A lysine projecting from a helix near the N-terminus, next to a patch of leucines, marks this site on a bacterial methylated-DNA--[protein]-cysteine S-methyltransferase, a DNA repair enzyme. The binder is a nanobody. All structures and binding changes here come from computational predictions, and none has been measured.

Target sequence: MKTNFKEKIYSLTKLIPRGKVATYGQLAKLAGHPKAARAVGVFMKNNPHAPLVPCHRVVASDGSLTGYSGRGGIDKKRQMLKDEGVSFNKEKVDLSTTSWKV

Starting nanobody: QVQLVESGGGLVQPGGSLRLSCVDSRSTISESFSNWYRQAPGKERELVAALLDSGSTIYADSVKGRFTISRDNAKNTVYLQMRDLKPEDTAVYYCNLLFVYSVKPGPWGQGTQVTVSS

Structure prediction before any mutation:
Amino acid sequence: MKTNFKEKIYSLTKLIPRGKVATYGQLAKLAGHPKAARAVGVFMKNNPHAPLVPCHRVVASDGSLTGYSGRGGIDKKRQMLKDEGVSFNKEKVDLSTTSWKV
Amino acid sequence: QVQLVESGGGLVQPGGSLRLSCVDSRSTISESFSNWYRQAPGKERELVAALLDSGSTIYADSVKGRFTISRDNAKNTVYLQMRDLKPEDTAVYYCNLLFVYSVKPGPWGQGTQVTVSS
Repeated sequence: MKTNFKEKIYSLTKLIPRGKVATYGQLAKLAGHPKAARAVGVFMKNNPHAPLVPCHRVVASDGSLTGYSGRGGIDKKRQMLKDEGVSFNKEKVDLSTTSWKV
Repeated sequence: QVQLVESGGGLVQPGGSLRLSCVDSRSTISESFSNWYRQAPGKERELVAALLDSGSTIYADSVKGRFTISRDNAKNTVYLQMRDLKPEDTAVYYCNLLFVYSVKPGPWGQGTQVTVSS
């Protein structure tokens, strides 16, 4: 059961549509562990399959970009989201228009 | 060879209903996320509904309250019950399994056409 949590988070991450974002807490809740947002953040940081597992679509609850496991870091993550049509207010994603509504 | 066969599509008037079926010959449906996607002409394939291995459901906002995903593990079948259909629901609908332990999704089938004529 515990050994499936990381893989379940990666599978949920694969469901986030292009042009939408989810938060770490949202994924934790969907995976049945609503208090485990920090663990989700660690899974995203250590994602060995970027961008096939699109961790760039996972952001903080305030829309902040906190890092990207793929090549190019936060700057690449921001560019990928912009290319997907995600709106920003300065350095933060505009969650009101782009959050994955599930 | 793994095959997913979608069926149940057709032509329906706005406000109508259809039930799509997806049969998986591998009998592994209970160990996966069972997903319905759709692709309208000129658009990217988009997730419509997902049924998690826990039994929890995810729906695209555009279909919430109108579509219901379910499965019958004994029949290796995933369903998408569509109600109150609208012209914007017109698309080819595909099912696909996402295994918790796999990076790659399985291959796509032919899909089933749903056409909602205004």

Numbering is sequential along each chain, and residues belong to the nanobody unless assigned to the target. At the start, Phe33 in CDR1 lies against target Ser11, Leu12 and Leu15. In CDR2, Asp53 forms a salt bridge with target Lys8, and Ile58 rests on target Leu30, Trp100 and Val102. CDR3 runs along the helix from target Glu7 to Leu15. This design is the current lead, and each step builds on the lead and is judged against it.

N35F+I58N is predicted to be very harmful. The variant has no reliable pose, so any explanation is inference. Asparagine puts a polar amide where Ile58 met a hydrophobic patch, while phenylalanine adds bulk where Asn35 only grazed target Leu15. Either could be responsible.

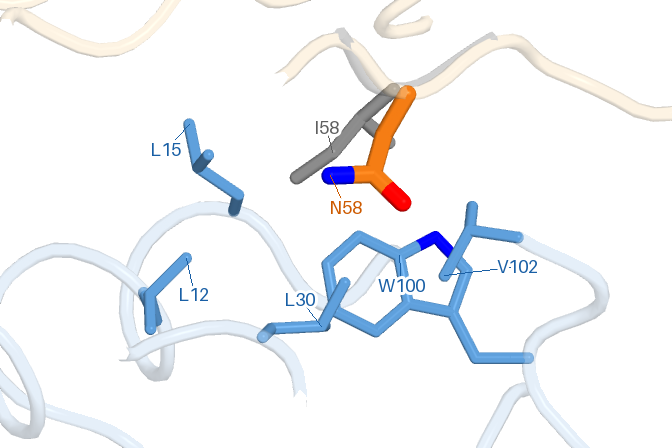
I58N, laid onto the earlier pose, by target Leu30, Trp100 and Val102, with the old side chain gray, the new one orange and target residues blue. These views use one predicted model apiece and draw its polar contacts as dashes; the description keeps to bonds found in a majority of the models.

D53P+I58L+S102T+K104G comes out as harmless in the prediction. The pose shifts: Pro53 gives up the salt bridge, and Leu58 keeps only target Val102. Thr102 preserves a backbone hydrogen bond to target Lys14, and Gly104 makes no lasting contact. A new salt bridge from framework Glu44 to target Lys20 may offset the losses. The lead stays.

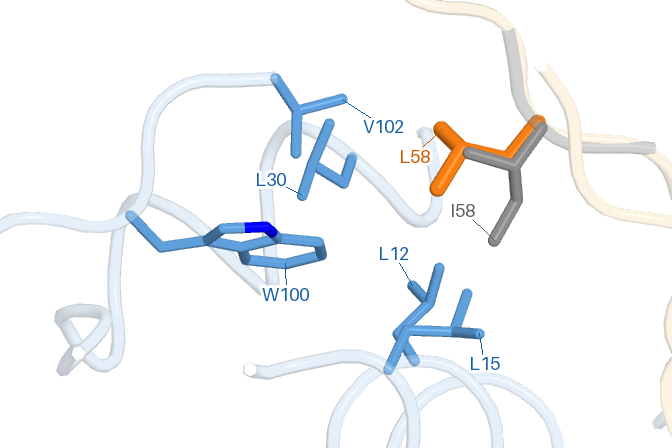
I58L near target Leu30, Trp100 and Val102, with the old binder laid onto the new pose.

L52M+S54T+Y59W+Y101Q is likewise predicted to be harmless. Met52 and Gln101 loosen the packing on target Leu12 and Glu7 respectively, and the Asp53 salt bridge goes. Thr54 and Trp59 remain peripheral. Ile58 picks up target Leu12, perhaps in compensation, but nothing is carried forward.

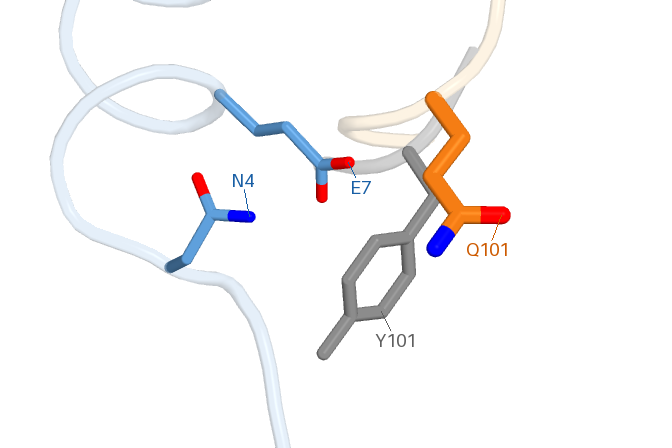
Y101Q beside target Asn4 and Glu7.

For F33Y, the prediction is harmful. Tyr33 keeps target Ser11 but loses the packing on target Leu12 and Leu15. The only chemical difference is a hydroxyl, which probably fits poorly against those greasy side chains.

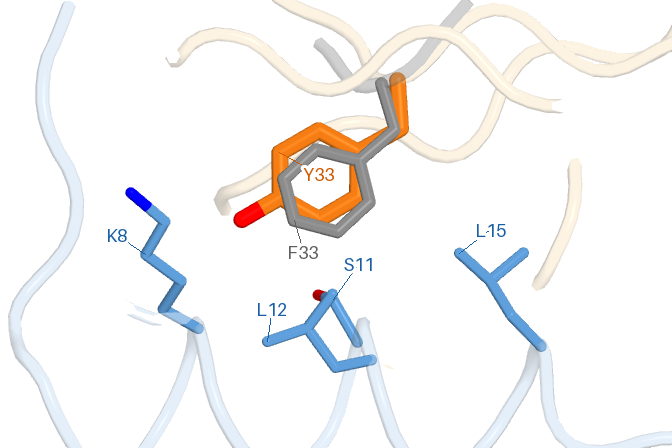
F33Y with target Lys8, Ser11, Leu12 and Leu15.

D53E+L98I+F99D+Y101D is also predicted to be harmful. Glu53 retains the salt bridge, and Asp99 hardly reaches the target. However, Ile98 loses the packing on target Lys14, and Asp101 brings a negative charge close to target Glu7. Repulsion is a plausible cause, though this step does not isolate it.

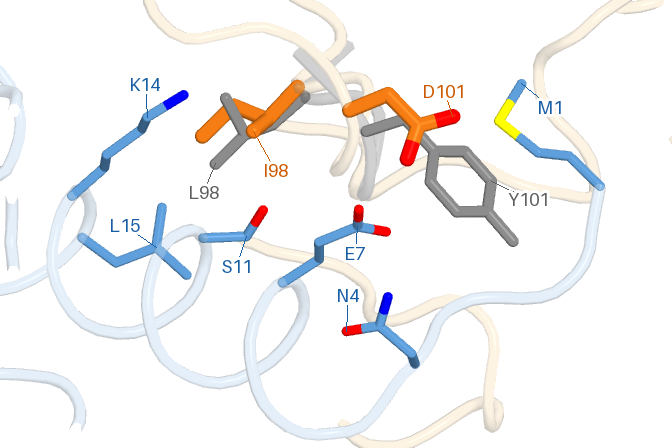
L98I and Y101D near target Glu7, Ser11, Lys14 and Leu15.

F33M is predicted to be harmless. In a shifted pose, Met33 covers target Ser11, Lys14 and Leu15, and Ile58 takes over target Leu12. Asp53 trades its salt bridge for a hydrogen bond to target Ser11. A flexible, nonpolar side chain seems tolerable where tyrosine was not, but the lead keeps Phe33.

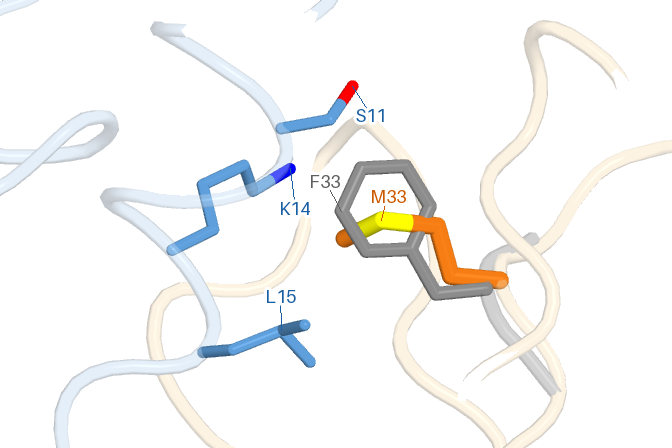
F33M by target Ser11, Lys14 and Leu15, with the old binder laid onto the new pose.

With Y59N, the computed effect is again harmless. Tyr59 only brushed the target's C-terminal tail, and Asn59 does much the same, so the ring seems to contribute little. The lead is unchanged.

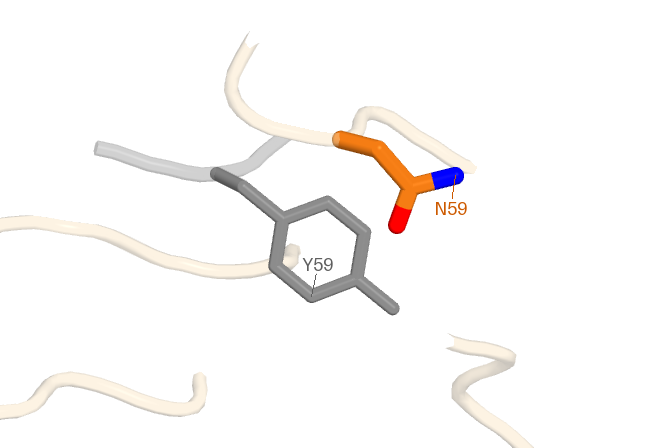
Y59N, with no target residue close enough to be drawn.

S54D is predicted to be helpful. Ser54 was at the margin of target Lys8, whereas Asp54 forms a salt bridge with it. Asp53 loses its own bridge in this model, and Leu52 now packs against the lysine. Position 54 may simply be a better place from which to meet that positive charge. This variant becomes the current lead.

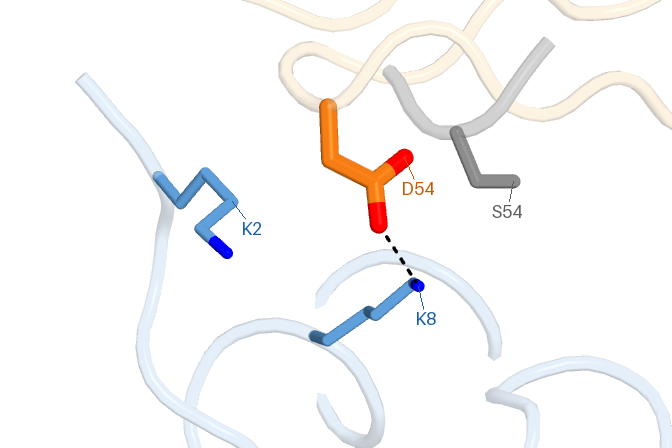
S54D with target Lys2 and Lys8.

S56K+I58L+V100L+Y101T is predicted to be helpful as well. Lys56 reaches target Leu30, presumably through its aliphatic stem, while Leu58 lets go of that residue and keeps target Val102. Leu100 packs on target Glu7 and Lys8, where valine made only glancing contact, and Thr101 sheds most of the tyrosine's contacts. Phe33 and Asp53 also close in on target Lys8. Tighter packing around the lysine may explain the gain, and all four mutations enter the lead together.

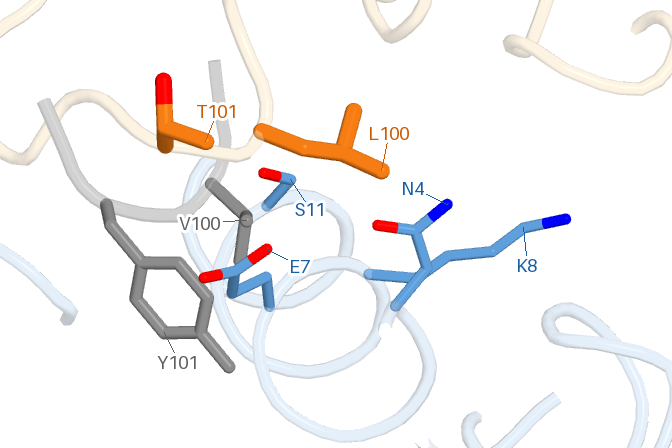
V100L and Y101T near target Glu7, Lys8 and Ser11, with the old binder laid onto the new pose.

The prediction for E31N is harmless. Neither side chain holds a steady contact with the target, so there is little to gain or lose, and Glu31 stays.

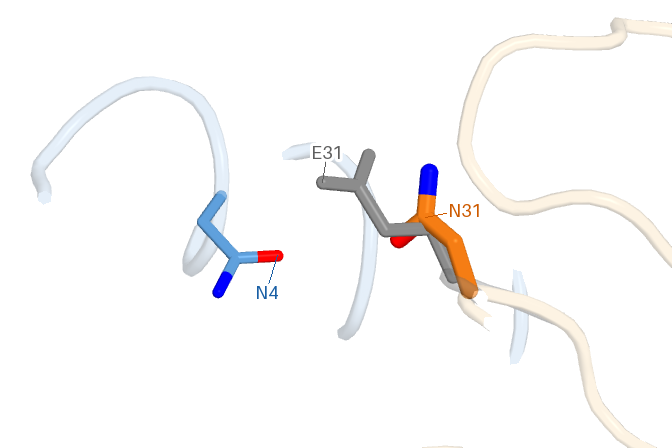
E31N near target Asn4.

E31N+L100V is predicted to be harmful. Since E31N alone was neutral, the return to valine is the likely cause. Val100 touches target Thr3, Glu7 and Ser11 and makes a backbone hydrogen bond to the serine, but neither it nor Asp53 packs on target Lys8. Leucine's extra reach appears to matter.

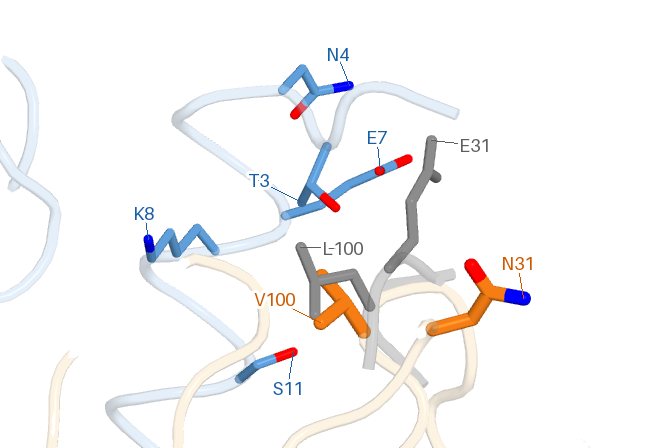
L100V and E31N with target Thr3, Glu7, Lys8 and Ser11.

L100Q, too, is harmful by prediction. Gln100 contacts target Thr3 and Glu7 and gains a backbone hydrogen bond to target Lys14, while Val103 loses one. Again, both position 100 and Asp53 stop packing on target Lys8. Glutamine is long enough, so the lysine's stem probably prefers a nonpolar neighbor.

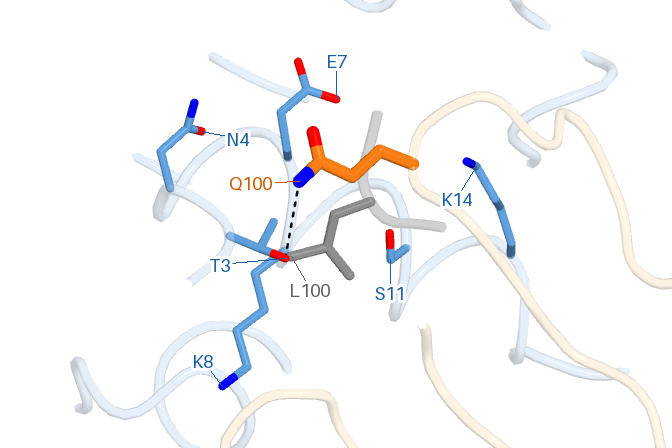
L100Q among target Thr3, Glu7, Lys8 and Lys14.

S34R+S102R is predicted to be helpful. Arg34 has no steady target contact, and Arg102 keeps the backbone hydrogen bond to target Lys14 that serine already made. Leu100 gains packing on target Ser11, but the contacts do not really explain the improvement. Both arginines join the current lead.

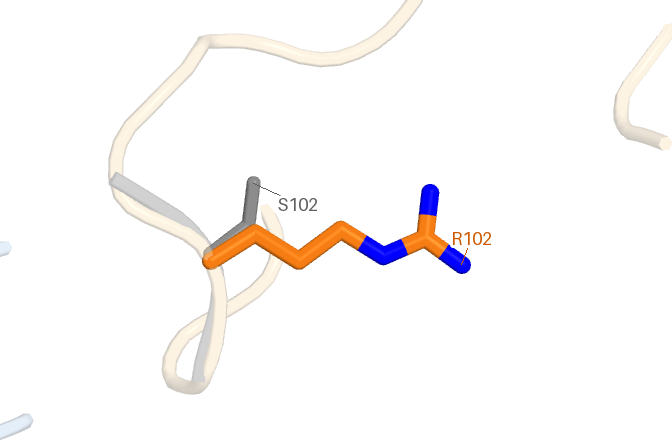
S102R, with no target residue near enough to be shown.

E31L+N35G+L58F+L100T is predicted to be strongly harmful. Phe58 spreads over target Leu12, Leu15, Leu30, Trp100 and Val102, but the pose shifts and Phe33 loses target Leu12 and Leu15. Thr100 only skims target Glu7, Gly35 has no lasting contact, and Leu31 gives up a hydrogen bond that Glu31 makes to target Thr3 in this lead. Phe58 may be crowding out Phe33, though the loss of Leu100 is also suspect.

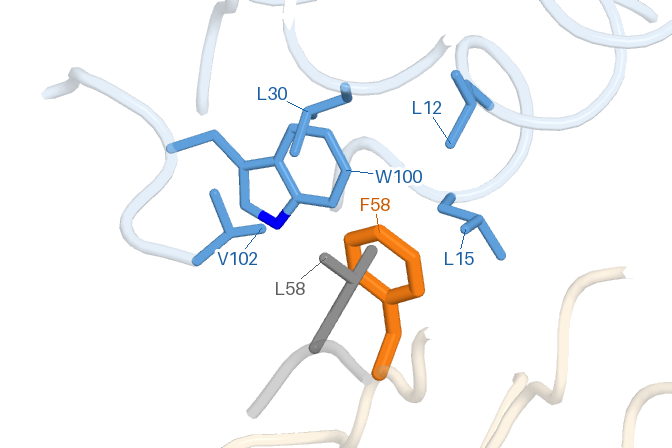
L58F against target Leu12, Leu15, Leu30, Trp100 and Val102.

For N35S+A50F+Y59L+L98N, the computed outcome is severely harmful. Phe50 settles on target Leu12 and Leu15, and Phe33 again loses both. Asn98 abandons the leucine's packing on target Ser11 and Lys14, while Ser35 and Leu59 contribute little contact. Competition between the rings and a polar residue at 98 are both possible causes.

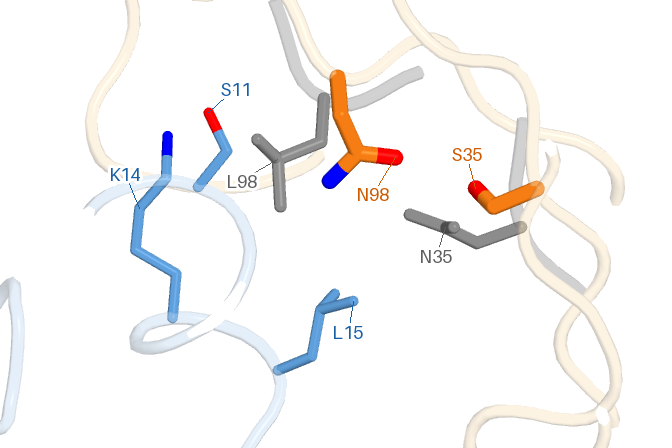
L98N and N35S by target Ser11, Lys14 and Leu15.

E31N, now on the arginine-bearing lead, is predicted to be harmless. Asn31 drops the hydrogen bond to target Thr3, which suggests that this bond is dispensable. The lead keeps its glutamate.

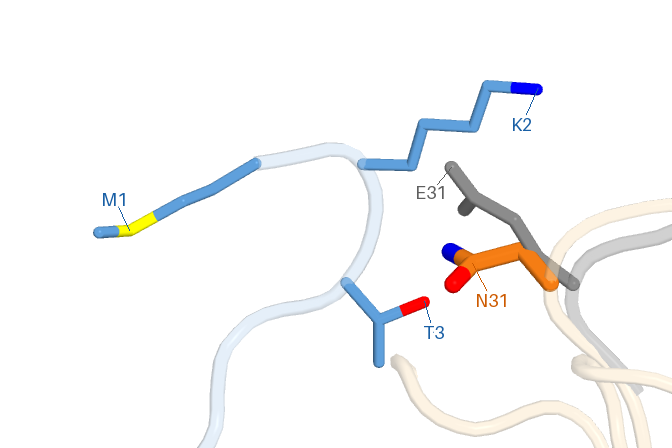
E31N beside target Met1, Lys2 and Thr3.

F33M+D53Y is predicted to be very harmful. Met33 holds target Ser11 and Leu15 but loses target Lys8 and Leu12. Tyr53 forfeits the packing and salt bridge that Asp53 has with the lysine in this lead, and Leu100 comes away from it too. F33M and loss of the Asp53 bridge were each tolerated earlier, but on a different lead. Here the pair seems to undo the cluster around target Lys8.

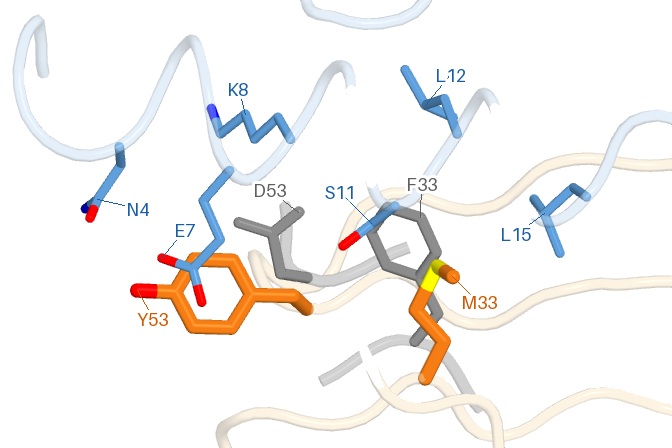
F33M and D53Y with target Lys8, Ser11, Leu12 and Leu15.

The best design overall carries S34R+S54D+S56K+I58L+V100L+Y101T+S102R. It has a confidently modelled interface and is predicted to bind far better than the start.

Final nanobody: QVQLVESGGGLVQPGGSLRLSCVDSRSTISESFRNWYRQAPGKERELVAALLDDGKTLYADSVKGRFTISRDNAKNTVYLQMRDLKPEDTAVYYCNLLFLTRVKPGPWGQGTQVTVSS

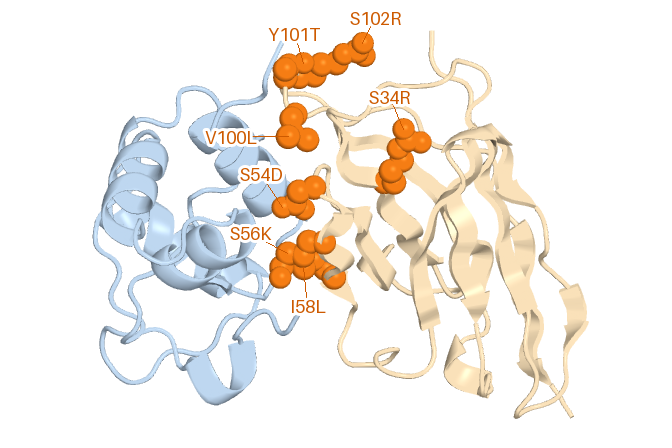
The final complex, with the target pale blue, the binder pale orange and side chains that differ from the start as orange spheres.

The predictions favor a binder that surrounds target Lys8, with aspartates at 53 and 54 for its charge and with Phe33 and Leu100 against its stem. Phe33 also covers target Leu12 and Leu15, helped by Leu52 on the former. Leu98 and the backbone at 102 and 103 hold target Lys14, while Lys56 and an aliphatic residue at 58 reach target Leu30 and Val102. The arginines at 34 and 102 are favored as a pair, for unclear reasons, and positions 31 and 59 look permissive.

The predictions argue against tyrosine at 33 and against shorter or polar side chains at 100. More tentatively, since these changes came in combination, they disfavor an acid facing target Glu7, asparagine at 58 or 98, tyrosine at 53, and extra rings that compete with Phe33 for the target's leucines.